# Designing a nanobody against a Paraburkholderia NIPSNAP protein

The target, a NIPSNAP protein from Paraburkholderia: MFYELRTYICTPGRLHAVAERFEHPVLGIFHELGIQTIGFWTTEADSKSELIYLLKWNSEAERAEKMGAFLKDPRWLEAKLSSERDGPIVESFSAKTLTPTTFSALR

The starting nanobody (VHH): QVQLVESGGGLVQSGDSLRLSCTASGRISGDVLVGWYRQAPGKRRELVADIVEDDIIVYADSVKGRFTISRDNTKDTVYLQMNSLKPEDTAVYYCNAEYGPSFGFYWGKGTQVTVSS

The site on the target combines a helical stretch from R63 to E84, the loop that follows, and neighbouring strands bearing R6, Y8 and F93. It mixes hydrophobic side chains such as M67, L71 and L77 with charged ones such as K72 and K80. The nanobody meets it with all three CDR loops and part of its framework.

All structures and outcomes here come from computation, and none from experiment. Residues are numbered sequentially along each chain, without an antibody numbering scheme. Each mutant is built on and compared with the template, the best design so far.

## E98W + G100F + F105M

What happens when CDR3 takes on tryptophan, phenylalanine and methionine?

Predicted binding is improved, and this mutant becomes the template. Binder E98 lay against target L71, whereas W98 reaches target Y8 and W76. G100 only grazed L71, but F100 settles against target M67, F70 and L71. M105 rests on target V90 and E91, where F105 made little contact. Covering more hydrophobic surface probably helps, though no single substitution can be credited.

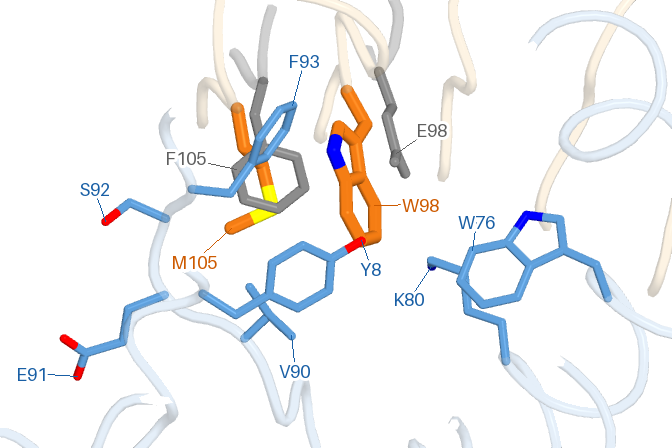
E98W and F105M near target Y8, W76, V90 and E91, with old side chains gray, new ones orange and target residues blue. In every panel, a dashed line is a polar contact in that particular model; only those that persist from model to model count as bonds in the text.

## I56V + W98Q + M105L

How does a shorter CDR2 side chain combine with two replacements in CDR3?

Predicted binding is essentially unchanged, so the template stays. V56 keeps the contacts I56 made with target K72 and L77. Q98 leaves target Y8 and W76, L105 leaves V90 and E91, and both move to target F93. These new contacts may offset the losses, so tryptophan at 98 appears replaceable in this combination.

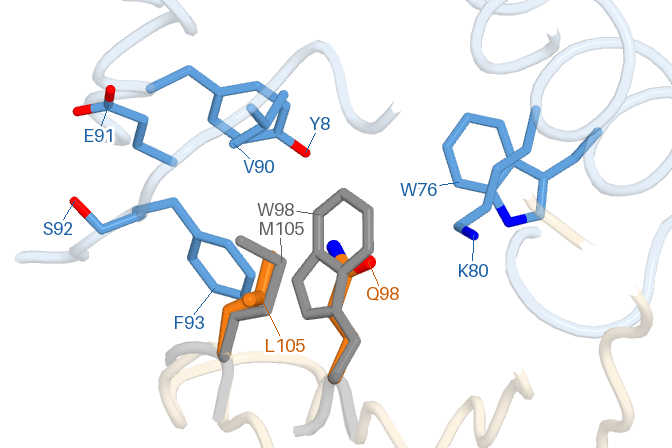
W98Q and M105L near target Y8, W76, V90 and F93.

## D55G

What does glycine do in place of this CDR2 aspartate?

The mutant ranks higher and becomes the template. Neither D55 nor G55 makes steady contact with the target, so contacts do not explain the gain. Glycine may ease a turn in the loop, or removing a negative charge may help.

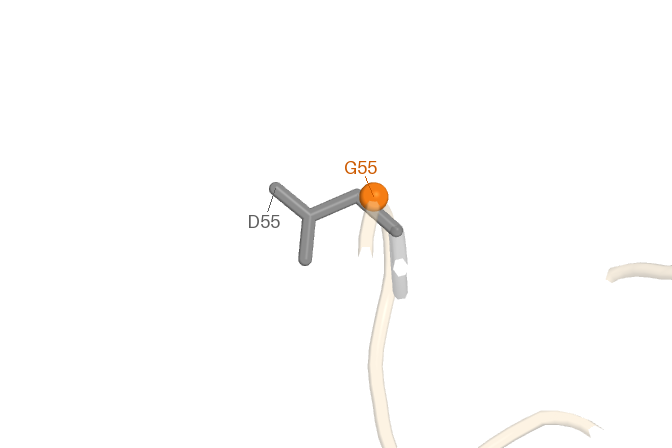
D55G, with no target residue close enough to be drawn.

## V58E + W98I + F100W

How does the design respond to a new charge in CDR2 and resized side chains in CDR3?

Predicted affinity falls sharply, and no reliable bound arrangement emerges. In the template, binder V58 lies on target L77 and L81, W98 on Y8 and V90, and F100 on M67, F70 and L71. A glutamate beside leucines could be costly, as could a larger ring at 100, but the causes cannot be separated.

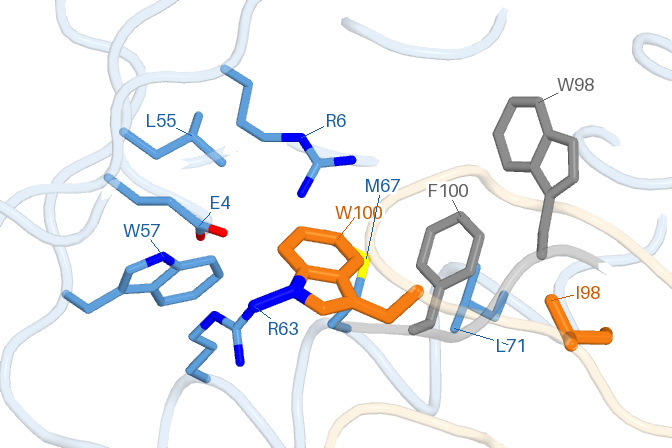
F100W and W98I, with target R6, R63, M67 and L71 among the residues drawn.

## E53K + V58T + F100Y

What follows from a charge reversal and two added hydroxyl groups?

Computed binding goes down steeply. In CDR2, E53 lay against target K72, while K53 has no steady partner, plausibly because like charges repel. T58 only brushes target L77, where valine covered L77 and L81. Y100 keeps target M67 and L71 but loses F70. The added polarity may suit these hydrophobic surfaces poorly.

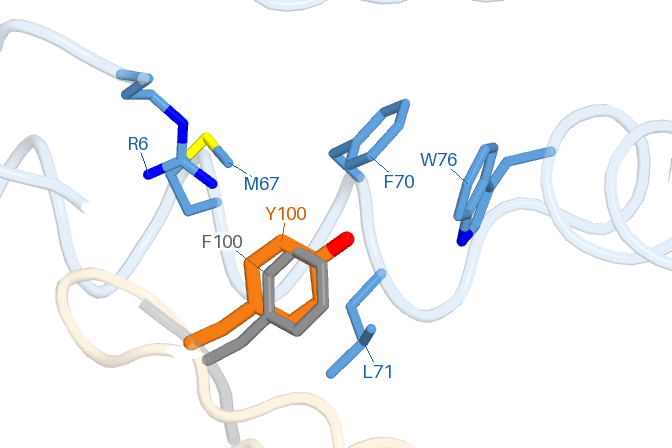
F100Y beside target M67, F70 and L71.

## E53S + W98Q + F103S

What is the effect of three smaller, neutral polar side chains?

This mutant is predicted to bind more weakly. S53 hardly reaches target K72, and Q98 exchanges Y8 and V90 for faint contact with target K80 and F93. In CDR3, S103 loses the slight touch F103 had with F93. Since W98Q was tolerated in another combination, the loss at 53 is a reasonable suspect, though it is not isolated.

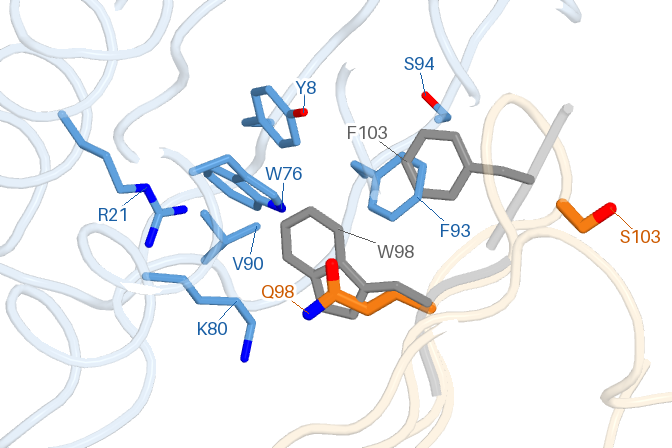
W98Q and F103S near target Y8, K80, V90 and F93.

## P101T

Does it matter whether CDR3 has proline or threonine here?

Predicted binding is about the same, and the template keeps proline. P101 lay against target R63 and M67, with a backbone hydrogen bond to target R6. T101 bonds through its backbone to R63 instead, while binder F100 takes over the bond to R6 and binder S102 loses its bond to R63. The loop seems to trade one network for an equivalent one.

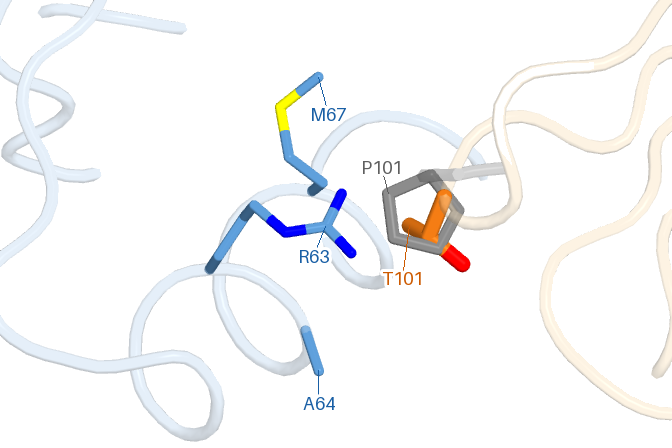
P101T beside target R63, A64 and M67.

## E53Q + V58I + S102Q

How do two glutamines and an isoleucine fare?

The mutant ranks far lower. I58 preserves valine's contacts with target L77 and L81, but Q53 loses target K72, and Q102 in CDR3 loses serine's hydrogen bond to target R63. Binder P101 also lets go of target R6 and M67. Losing the charge at 53 and disturbing the CDR3 tip may both contribute.

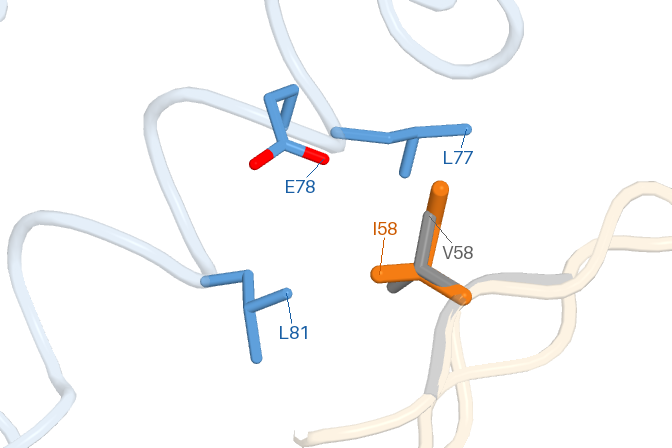
V58I beside target L77, E78 and L81.

## F100A

What happens when this CDR3 ring is cut back to a methyl group?

Predicted binding is reduced. F100 spanned target M67, F70 and L71, whereas A100 reaches only M67. Elsewhere, binder D31 slips off L71, and binder L33 replaces V58 against target L77. This lone substitution shows that phenylalanine matters to the prediction, probably by filling a hydrophobic patch that alanine leaves open.

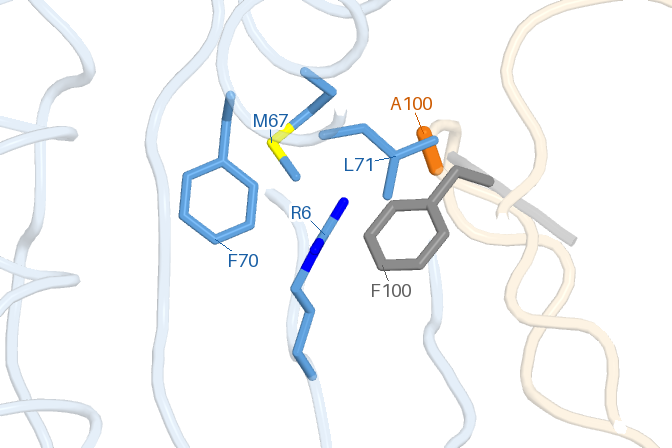
F100A beside target R6, M67, F70 and L71.

## L33Y + W98H + F100I

What comes of putting a ring into CDR1 while reshaping CDR3?

Computed binding drops a long way, and the model finds no convincing placement for the nanobody. In the template, L33 lies on target L71 and K80, while W98 and F100 cover nearby hydrophobic surface. Tyrosine adds bulk, histidine is smaller and more polar than tryptophan, and isoleucine lacks a flat ring. Together they may spoil the fit.

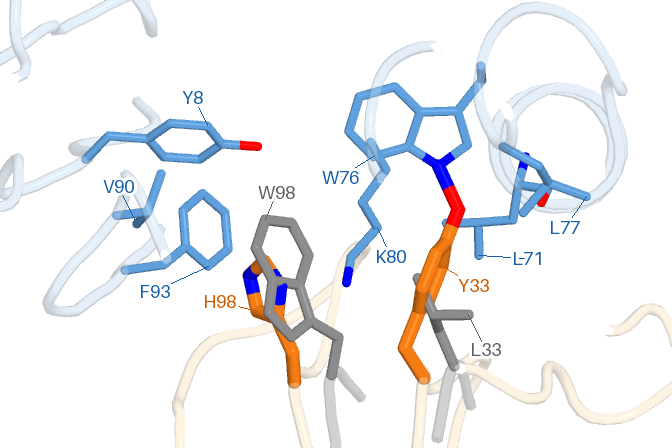
L33Y and W98H near target Y8, L71, W76 and K80.

## L33I + D50N + S102G

How does one modest substitution in each CDR play out?

Predicted affinity falls heavily. I33 keeps target L71 but trades K80 for W76. In CDR2, N50 replaces the salt bridge to target K80 with a hydrogen bond. G102 loses the bond to target R63, and binder D31 loses its salt bridge to K72. Several weakened polar contacts may add up, but no single cause stands out.

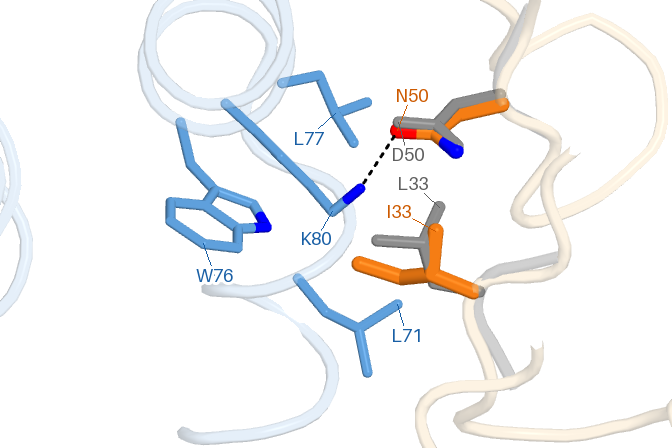
L33I and D50N beside target L71, W76, L77 and K80.

## D31W + L33M + S102D

What do two hydrophobic replacements in CDR1 and an aspartate in CDR3 produce?

The mutant is predicted to bind much more weakly. D31 touched target L71 and formed a salt bridge with K72, while W31 finds no steady partner. M33 shifts from L71 toward target W76 and L77, keeping K80. D102 scarcely meets target R63 despite their opposite charges. Binder W98 also loses target Y8 and P101 its bond to R6, suggesting a wider disturbance.

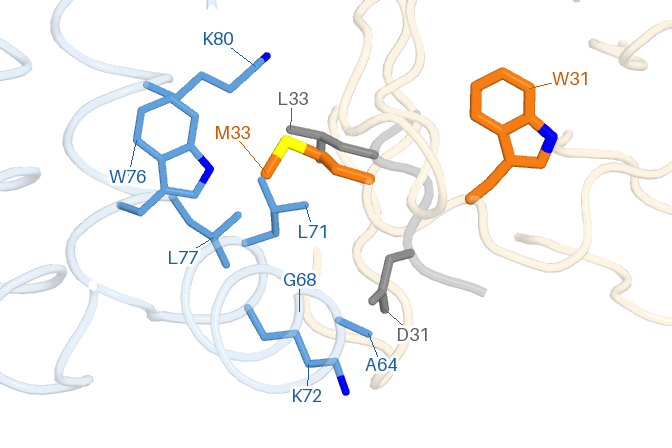
L33M and D31W near target L71, K72, W76 and K80.

## D50I

What if this CDR2 aspartate becomes hydrophobic?

Computed binding holds level, and the template keeps D50. The salt bridge to target K80 disappears, but I50 lies against K80 and L81, and framework L47 gains a backbone hydrogen bond with target E84. Lysine has a long hydrocarbon stem beneath its charged tip, so hydrophobic contact can plausibly stand in for charge pairing.

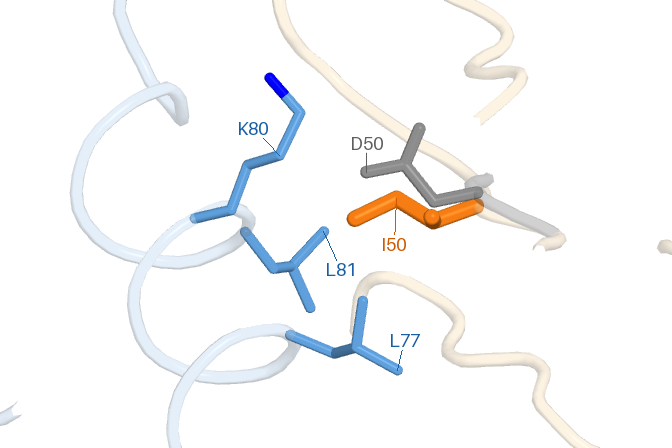
D50I beside target L77, K80 and L81.

## F103W

What difference does a larger ring make at this CDR3 position?

The ranking hardly moves, and the template stays. F103 only skimmed target F93, and W103 makes no steady contact. Binder M105 loses target V90 without evident cost. Position 103 appears peripheral in this template.

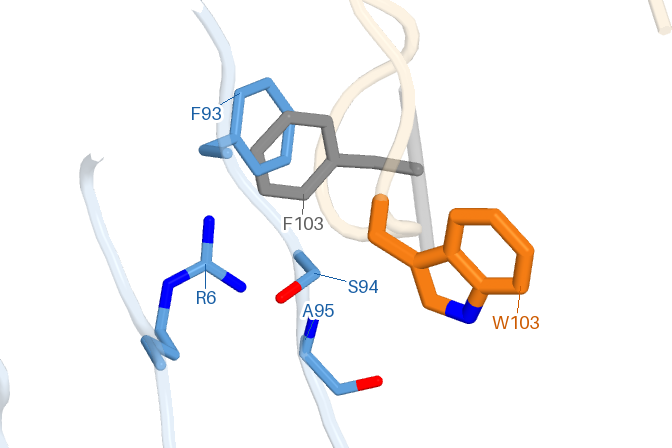
F103W near target R6, F93, S94 and A95.

## I28L + D31N + P101T

How does P101T behave alongside two CDR1 substitutions?

Predicted affinity rises, and all three enter the template. Neither I28 nor L28 steadily touches the target. N31 gives up target L71 and the K72 salt bridge for a hydrogen bond to the backbone of target A64. T101 retains the contacts with R63 and M67 and bonds through its backbone to R63, while binder F100 bonds to target R6. P101T alone was neutral, so the gain probably involves CDR1, independently or together with threonine.

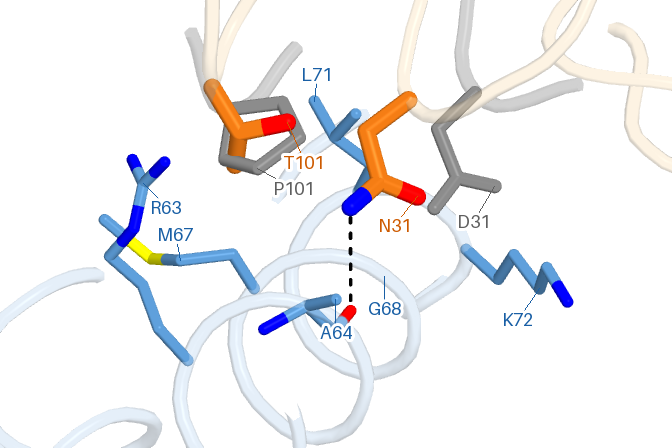
P101T and D31N near target R63, A64, M67 and K72.

## L33W + Y99N + G104L

What results from tryptophan in CDR1 with asparagine and leucine in CDR3?

Predicted binding is greatly reduced, leaving no trustworthy bound structure. L33 sat among target L71, W76 and K80, where tryptophan may be too large. Binder Y99 and G104 barely reached target F93, but replacing them could alter the shape of CDR3.

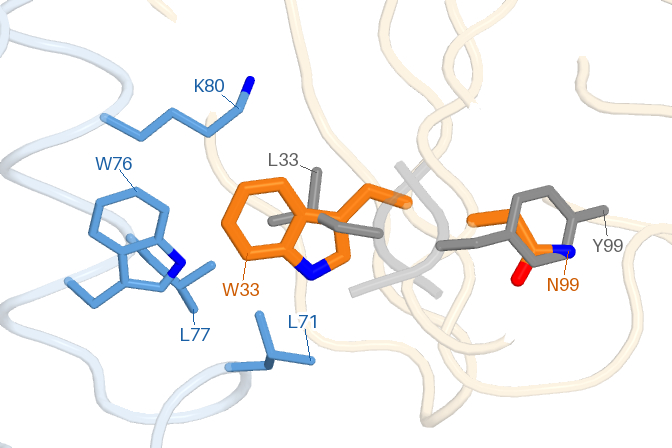
L33W and Y99N, with target L71, W76, L77 and K80.

## L33I + I56Y + T101P

What happens when proline returns, joined by isoleucine in CDR1 and tyrosine in CDR2?

The mutant ranks lower. I33 keeps leucine's partners and adds target L77. Y56 leaves K72 for target P74 and L77 and hydrogen-bonds to E78. P101 reclaims the backbone bond to target R6 from binder F100, while binder W98 loses target Y8 and D50 lies less closely against K80. The new contacts apparently fail to repay these shifts.

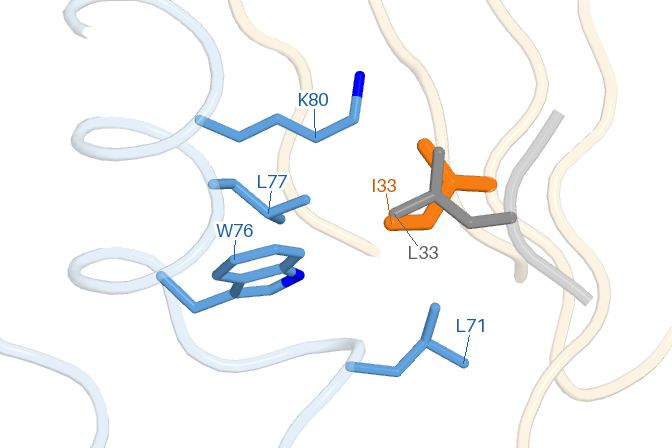
L33I beside target L71, W76, L77 and K80.

## L33Y + D50E + Y99M

How does a longer acid in CDR2 combine with gaining a tyrosine in CDR1 and losing one in CDR3?

Computed binding goes down markedly. Y33 adds hydrogen bonds to target W76 and the L71 backbone, E50 keeps the K80 salt bridge, and M99 grazes F93 as Y99 did. However, binder N31 loses its bond to target A64, and framework Y37 and L47 lose packing with target E84 and L81. The bulkier residues at 33 and 50 may push their neighbours out of place.

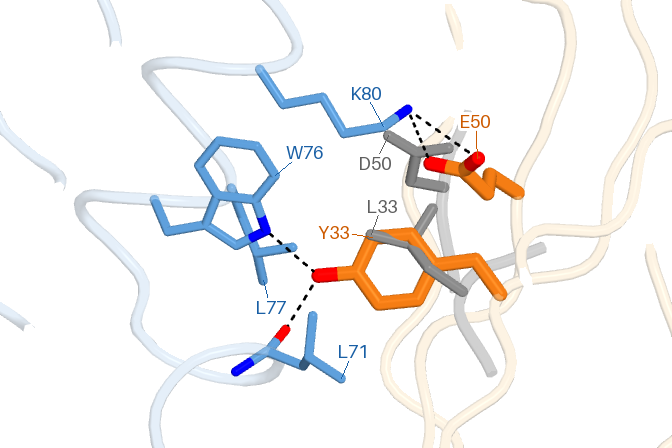
L33Y and D50E beside target L71, W76, L77 and K80.

## The final design

The best design carries I28L + D31N + D55G + E98W + G100F + P101T + F105M. It ranks far higher than the start, and its interface is predicted with confidence.

Its sequence: QVQLVESGGGLVQSGDSLRLSCTASGRLSGNVLVGWYRQAPGKRRELVADIVEDGIIVYADSVKGRFTISRDNTKDTVYLQMNSLKPEDTAVYYCNAWYFTSFGMYWGKGTQVTVSS

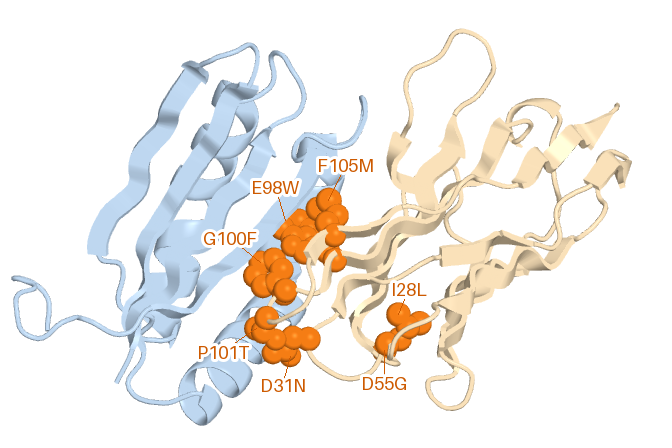
The whole final complex, with the target pale blue, the binder pale orange and side chains that differ from the start as orange spheres.

## What this target wants from a binder

The predictions favor hydrophobic coverage from CDR3. Phenylalanine at binder position 100, against target M67, F70 and L71, has the most direct support. W98 lies against target Y8, W76, K80 and F93, although glutamine was tolerated in one combination. Threonine or proline at 101 supports backbone bonds to the target's arginines.

In CDR1 and CDR2, the predictions favor leucine at 33 among target L71, W76 and K80, glutamate at 53 beside K72, and valine at 58 on L77. Every mutant altering these positions ranks lower, though always with other substitutions present. Position 50 accepts aspartate or isoleucine against target K80. Glycine is favored over aspartate at 55, and N31 bonds to the target backbone in the best design. Framework Y37, R44, R45 and W107 hold the target's E84 to P88 stretch and were never varied.

The predictions argue against shrinking F100 and, less directly, against large rings at 33, polar residues at 58, removing the acid at 53 or replacing S102. Extra hydrogen bonds alone do not ensure tighter predicted binding, particularly when neighbouring contacts are lost.